Q: A tryptophan with tyrosines nearby marks the site on this target, a bacterial KGK domain protein.

The target sequence is: MKPKFADAEAWEQAQLLLQPAYIRLLDNLRKQLEGSSWKESYRKVDFPIPGYELCLGRGGREIAVNLWDLCFKVCFRAYPPLFADDDAEYVEVEIDTNLFDPETGNVDWQRLDTKAQVRVEEVFARLPKLK

The starting minibinder is: MEKFKESLEALKEFAKKAFGNEEIFKEFEEKLDKVIKAIDEGNLEETKKTIEEAIDYLIKNSSKVPGGRIALENLIILDQTLYFLYEMPNYLFQ

Backbone model:
């Protein structure tokens, strides 16, 4: 499902967050993979949004992580919505405004990086452990 | 688009220093120069196409050189930023 923004302000906030979130997510993913036994590769995907998946493989097992999905889990509140209509092309999203400095309106990079780190840790926590 | 060109020029310098393989660097440099040319010509469709070609090249070759994954990740960021700026606005206010 594609994100739908309530108004122009929400769209402008998303513009400020998405590239920084992408940067922090990829940096955190790379750090977690350094020294690990997982083999990583990227692949292009077209659905639901044209983008990329990070594929992690080990011992004949593979897990795929959609990069837009991670990005949305950082930038938006309560993403994905628990009661979203699976048939809808769009889902209305709410910006996580805690990621901004309320005095300047700029992105709070420390809060952003902390949330991105948590989302990446969740990915690695669900990976199978080898025996 | 001027920041995109700066990012692409910086990526060429990074690859020149990091890759350590002249053939892979020169092929990658050629891919990036096509992106820069498309940007200079103001051709958004060609810019998207040539970025994807550079990404396809690195998907196949990034494991063969130091810094190849960092270069691939930077290109993915640029590609997805273009998609967000020029494709996602089509569903604002719906």
């Amino acid at each position: 499902m594609k994100p739908k923004f309530a108004d122009a302000e929400a769209w402008e906030q998303a513009q400020l967050l998405l590239q920084p979130a992408y940067i922090r997510l990829l940096d955190n993913l790379r750090k977690q993979l350094e020294g690990s036994s997982w083999k990583e590769s990227y692949r292009k995907v077209d659905f639901p949004i044209p983008g990329y998946e990070l594929c992690l493989g080990r011992g004949g097992r593979e897990i795929a992580v959609n990069l837009w999905d991670l990005c949305f889990k950082v930038c938006f509140r309560a993403y994905p919505p628990l009661f979203a209509d699976d048939d809808a092309e769009y889902v209305e999203v709410e910006i996580d405004t805690n990621l901004f400095d309320p005095e300047t309106g700029n992105v709070d990079w420390q809060r952003l990086d902390t949330k991105a780190q948590v989302r990446v840790e969740e990915v690695f926590a669900r990976l199978p452990k080898l025996k | 688009m001027e920041k995109f060109k700066e990012s692409l020029e910086a990526l060429k310098e990074f690859a020149k220093k990091a890759f350590g393989n002249e053939e892979i660097f020169k092929e990658f440099e050629e891919k990036l120069d096509k992106v820069i040319k498309a940007i200079d010509e103001g051709n958004l469709e060609e810019t998207k196409k040539t970025i994807e070609e550079a990404i396809d090249y690195l998907i196949k070759n990034s494991s063969k050189v130091p810094g190849g994954r960092i270069a691939l990740e930077n290109l993915i960021i640029l590609d997805q930023t273009l998609y967000f700026l020029y494709e996602m606005p089509n569903y604002l206010f719906q």

How do they meet?

A: That tryptophan, target Trp68, joins Tyr22 and Tyr52 around binder Gln80, on the fourth helix, which supplies most of the interface. All structures and outcomes here are predictions, with no measured affinities behind them.

Q: What do the binder edits Asn43→Asp and Gln80→Lys do to the strength of the complex?

A: They are predicted to weaken it. Loop position 43 makes no lasting contact either way. Lys80 keeps glutamine's aromatic neighbours and hydrogen-bonds to the backbone of target Pro50, but its charge may be costly to bury.

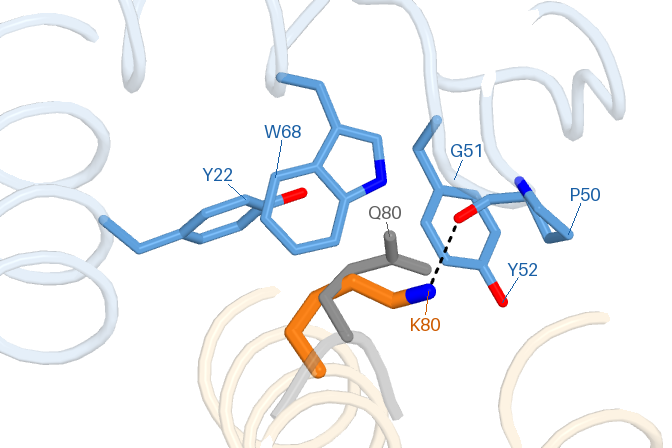
Gln80→Lys, with the old side chain gray, the new one orange, and target residues including Tyr22, Pro50, Tyr52 and Trp68 blue. These views use one predicted model apiece and draw its polar contacts as dashes; the text counts only contacts that most of the models share.

Q: I only have budget for improvements. Does Glu73→Val with Asp79→Pro and Gln80→Arg qualify?

A: It doesn't; predicted binding drops sharply, with no reliable placement of the binder. Valine cannot reproduce Glu73's salt bridge to target Arg30 or hydrogen bond to Tyr42. Proline gives up Asp79's hydrogen bond to target Tyr52 and may distort the helix. Any of the edits could contribute.

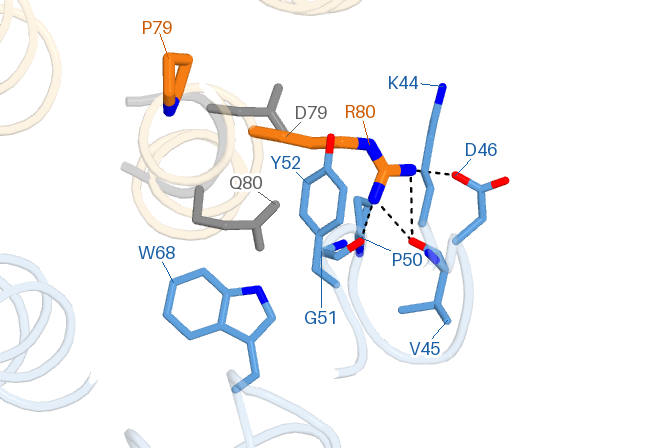
Gln80→Arg and Asp79→Pro, with target Lys44, Pro50, Tyr52 and Trp68.

Q: Which way does affinity move with Ser62→Glu, Met88→Asn and Leu92→Glu?

A: It stays about level in the prediction. Met88 lies against target Ile49 and Trp68, and Leu92 against Phe5 and Trp11, whereas their polar replacements only graze the target. Position 62 stays unengaged. New contacts, such as binder Phe84 with target Phe5, may compensate.

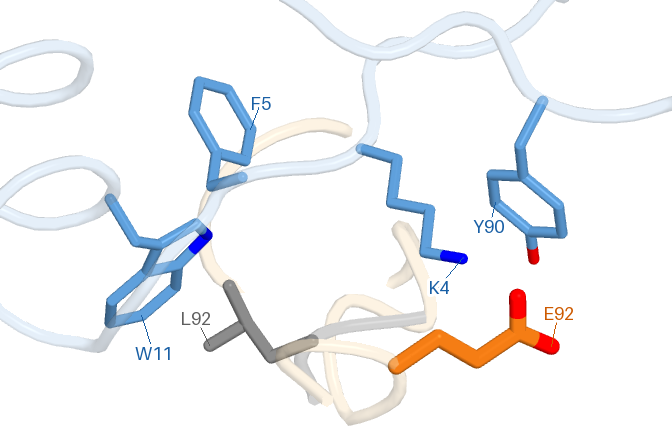
Leu92→Glu, with target Lys4, Phe5 and Trp11.

Q: How does Arg69→Lys with Pro89→Ala compare with the working design, still the starting sequence?

A: Its predicted affinity falls short. Lysine keeps the salt bridge to target Glu40 but loses arginine's contacts with Arg30 and Leu33, while alanine loses proline's contact with target Trp11. The binder also shifts, suggesting that one or both original residues help seat the helix.

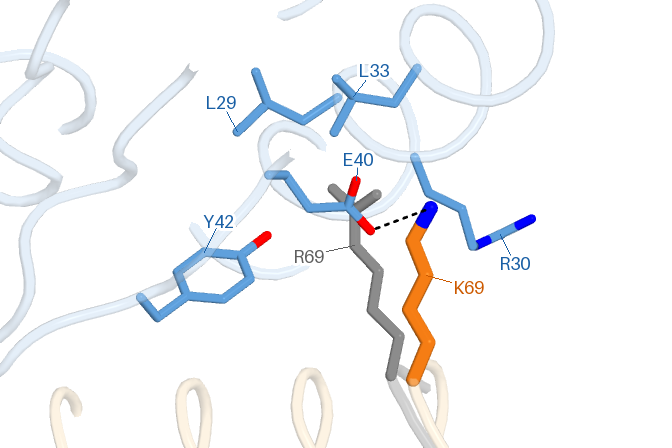
Arg69→Lys, with target Arg30, Leu33 and Glu40.

Q: Hypothetically, would Ile59→Val, Ser63→Asp and Gln80→Lys make binding worse or better?

A: Worse, as modelled. On the third helix, position 59 still just brushes target Tyr42, and 63 remains unengaged. Lys80 touches target Tyr22 and Trp68 but loses Tyr52. Its charge is again suspect, although no design tests it alone.

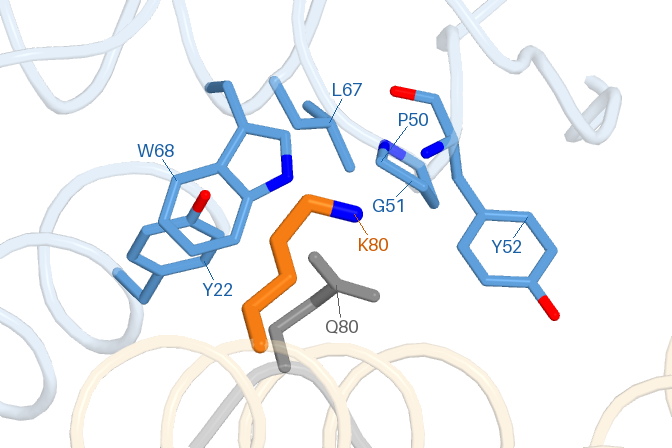
Gln80→Lys, with target Tyr22, Tyr52 and Trp68.

Q: What do Ile59→Lys, Asp79→Glu and Gln80→Arg do to the complex?

A: They weaken it greatly in the prediction, leaving no dependable bound arrangement. Asp79 and Gln80 both engage target Tyr52, and Ile59 skims Tyr42. Longer, charged side chains may fit these aromatic surroundings poorly, but their contacts are unknown.

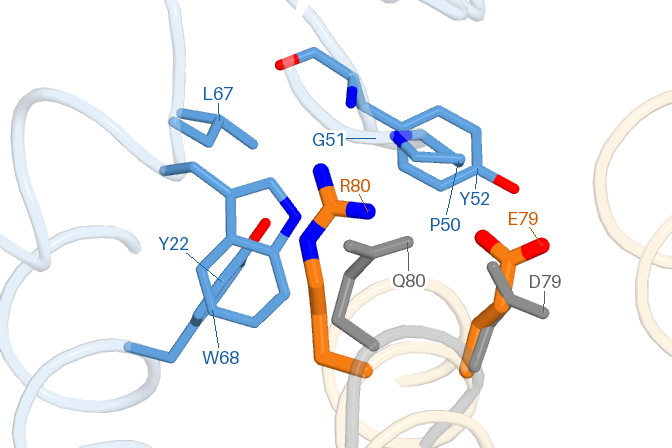
Gln80→Arg and Asp79→Glu, laid onto the earlier design's pose, with target Tyr22, Tyr52 and Trp68.

Q: Does Arg69→Leu with Ile76→Trp and Ile77→Val earn a place in my budget?

A: No; computed binding falls steeply, and the binder's position is uncertain. Leucine cannot form Arg69's salt bridge to target Glu40. Tryptophan may crowd target Tyr42 and Tyr52, where Ile76 rests, and valine may cover target Ile23 and Leu26 less fully than Ile77.

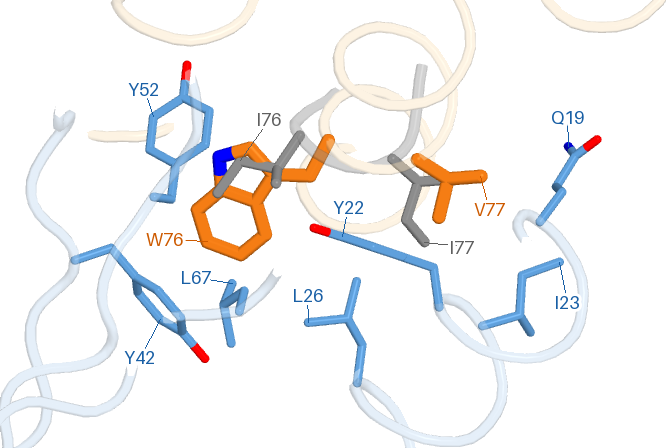
Ile76→Trp and Ile77→Val, with target Ile23, Leu26, Tyr42 and Tyr52.

Q: Which direction does affinity take with Ile77→Gln alone?

A: Downward, by prediction. Isoleucine meets target Ile23 and Leu26. Glutamine keeps Ile23, reaches Tyr22 and hydrogen-bonds to Gln19, but leaves Leu26. The polar bond apparently cannot repay the lost hydrophobic contact.

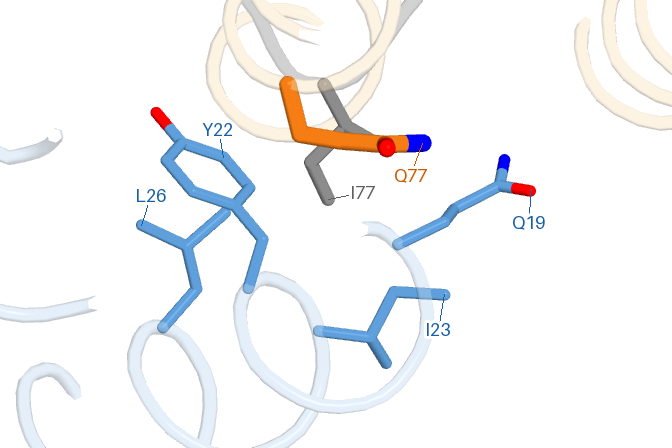
Ile77→Gln, with target Gln19, Tyr22, Ile23 and Leu26.

Q: How does a design with Thr81→Val, Leu82→Ile and Leu85→Lys compare?

A: It outperforms the working design in predicted affinity and replaces it. Val81 touches target Gln19 as threonine does, with a methyl replacing the hydroxyl. Position 82 has no steady partner, and Lys85 only grazes target Trp11 and Gln15. Binder Ile77 gains target Tyr22 and binder Phe84 gains target Phe5, so the helix may sit better, though no single edit can take the credit.

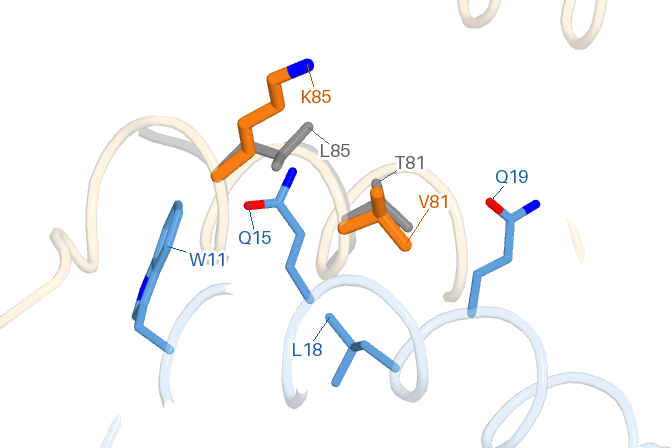
Thr81→Val and Leu85→Lys, with target Trp11, Gln15, Leu18 and Gln19.

Q: Would Ile55→Tyr make this new working design bind worse or better?

A: Neither, as modelled, so Ile55 stays. From the third helix, tyrosine keeps the contact with target Tyr52 and extends to Lys44. Touching more of the target brings no evident benefit here.

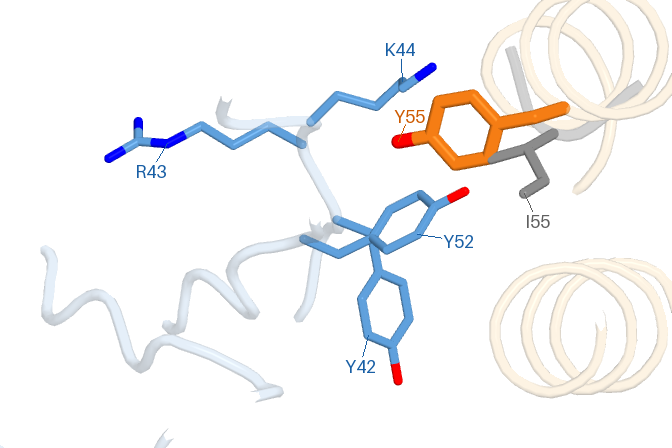
Ile55→Tyr, with target Lys44 and Tyr52.

Q: What do Val81→Ser and Asn90→Glu do to binding strength?

A: They are expected to reduce it. Serine trades valine's packing against target Gln19 for a hydrogen bond, and binder Phe84 loses target Phe5 and Trp11. Position 90 has no lasting contact in either form, which suggests that 81 prefers a nonpolar side chain.

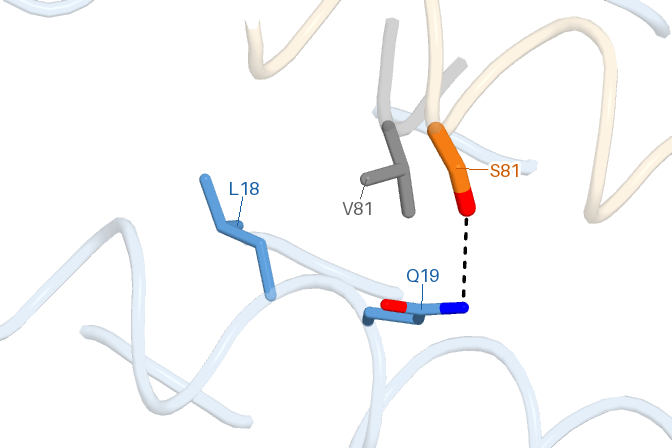
Val81→Ser, with target Leu18 and Gln19.

Q: Does Tyr91→His qualify for my budget?

A: It doesn't; predicted binding is flat. Tyr91, at the end of the fourth helix, has no steady partner in the working design. Histidine reaches target Tyr90 and the binder's tail gains contacts, while binder Arg69 loses target Arg30. These changes may offset each other.

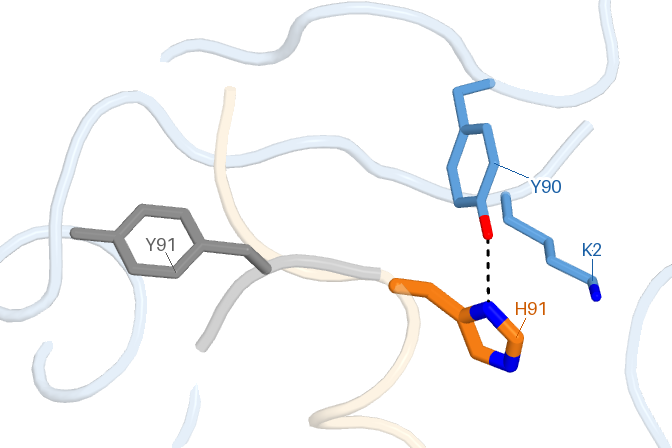
Tyr91→His, with the old binder laid onto the new pose beside target Lys2 and Tyr90.

Q: Where does affinity go with Lys85→Phe?

A: Far downward, in the prediction. Lysine lightly touches target Trp11 and Gln15, whereas phenylalanine finds no stable partner. Binder Met88 also loses target Trp68, but the contacts do not explain so large a drop.

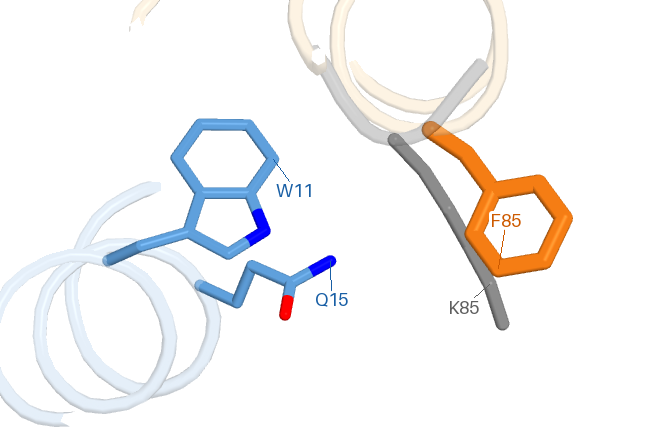
Lys85→Phe, with target Trp11 and Gln15.

Q: How does Leu72→Phe with Glu73→Asn and Ile76→Gln measure up to the working design?

A: It falls far short in predicted binding, and no trustworthy arrangement emerges. All the original residues lie against target Tyr42, with Glu73 also pairing with target Arg30. Changing bulk, charge and polarity together probably disrupts that patch.

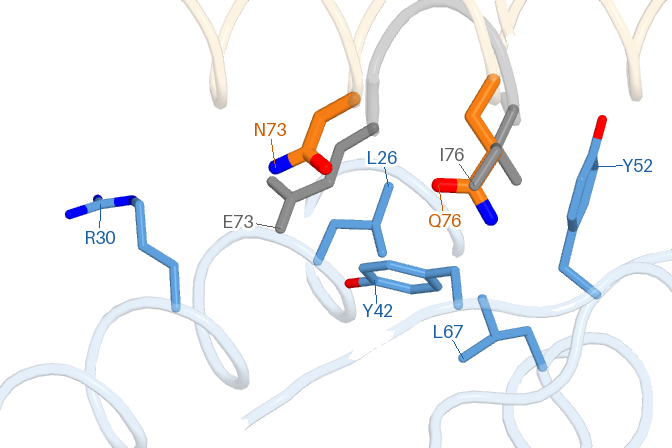
Ile76→Gln and Glu73→Asn, with target Leu26, Arg30, Tyr42 and Tyr52.

Q: Would Asp56→Glu with Leu92→Ala make binding worse or better?

A: Better, as computed, and both edits enter the working design. Position 56, on the third helix, stays unengaged. In the tail, Leu92 by now only skims target Pro3, whereas Ala92 nestles against target Phe5 and forms a backbone-to-backbone hydrogen bond with it. Binder Tyr91 adds a backbone hydrogen bond with target Lys4. The smaller side chain may let the chains approach, though its effect is not isolated.

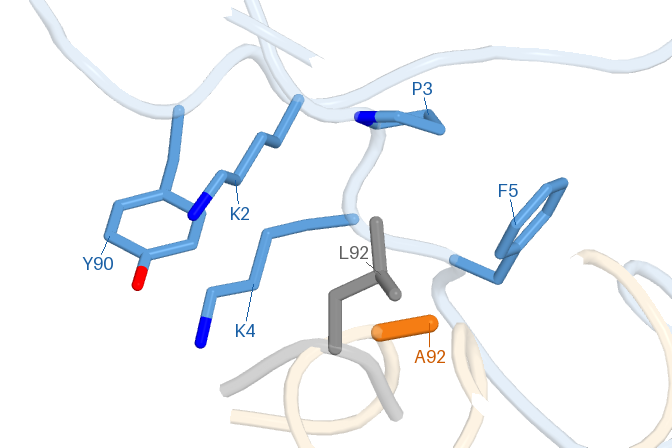
Leu92→Ala, with target Pro3, Lys4 and Phe5.

Q: What does Gln80→His do to the strength of the complex?

A: It strengthens it in the prediction, and the edit is kept. In the working design, glutamine touches and hydrogen-bonds to target Tyr22 and Trp68. Histidine gives up those bonds but lies against both rings, plus target Gly51 and Tyr52. A flat, largely neutral ring plausibly fills this pocket better than glutamine, without the full charge of lysine or arginine.

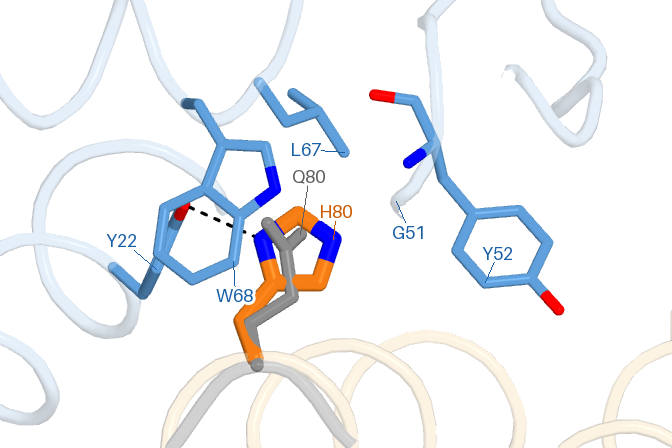
Gln80→His, with target Tyr22, Gly51, Tyr52 and Trp68.

Q: Which design is best overall?

A: The one carrying Asp56→Glu, Gln80→His, Thr81→Val, Leu82→Ile, Leu85→Lys and Leu92→Ala. It is predicted to bind far better than the start, with a confidently modelled interface.

Its sequence is: MEKFKESLEALKEFAKKAFGNEEIFKEFEEKLDKVIKAIDEGNLEETKKTIEEAIEYLIKNSSKVPGGRIALENLIILDHVIYFKYEMPNYAFQ

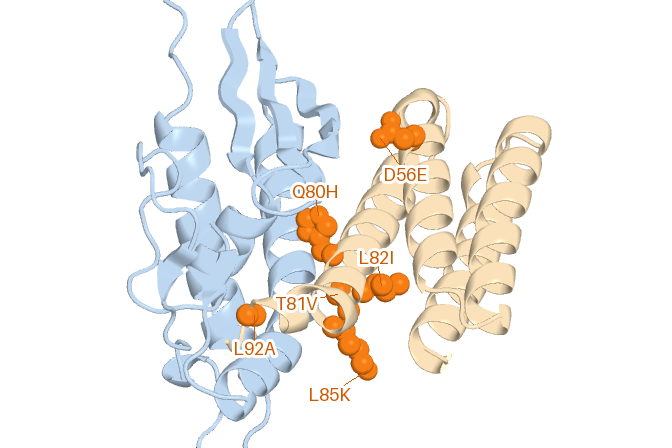
The final complex, with the target pale blue, the binder pale orange, and side chains that differ from the start as orange spheres.

Q: What does this target want from a binder?

A: The predictions favor a helix with a mostly nonpolar face and histidine at 80, among target Tyr22, Tyr52 and Trp68. On one side, binder Leu72 and Ile76 cover target Tyr42, binder Ile77 meets target Leu26, and binder Arg69 pairs with target Glu40, with Glu73 alongside on the helix. On the other, binder Val81 meets target Leu18, while binder Tyr83, Phe84, Met88 and Pro89 cover the hydrophobic surface around target Trp11, Ile49 and Trp68. A small residue at binder position 92 appears to suit backbone pairing with target Phe5.

In the binder, the predictions disfavor glutamine at 77 and phenylalanine at 85. Less certainly, because the edits come in groups, they also disfavor lysine or arginine at 80, serine at 81, proline at 79, and reworking 69, 72, 73 and 76.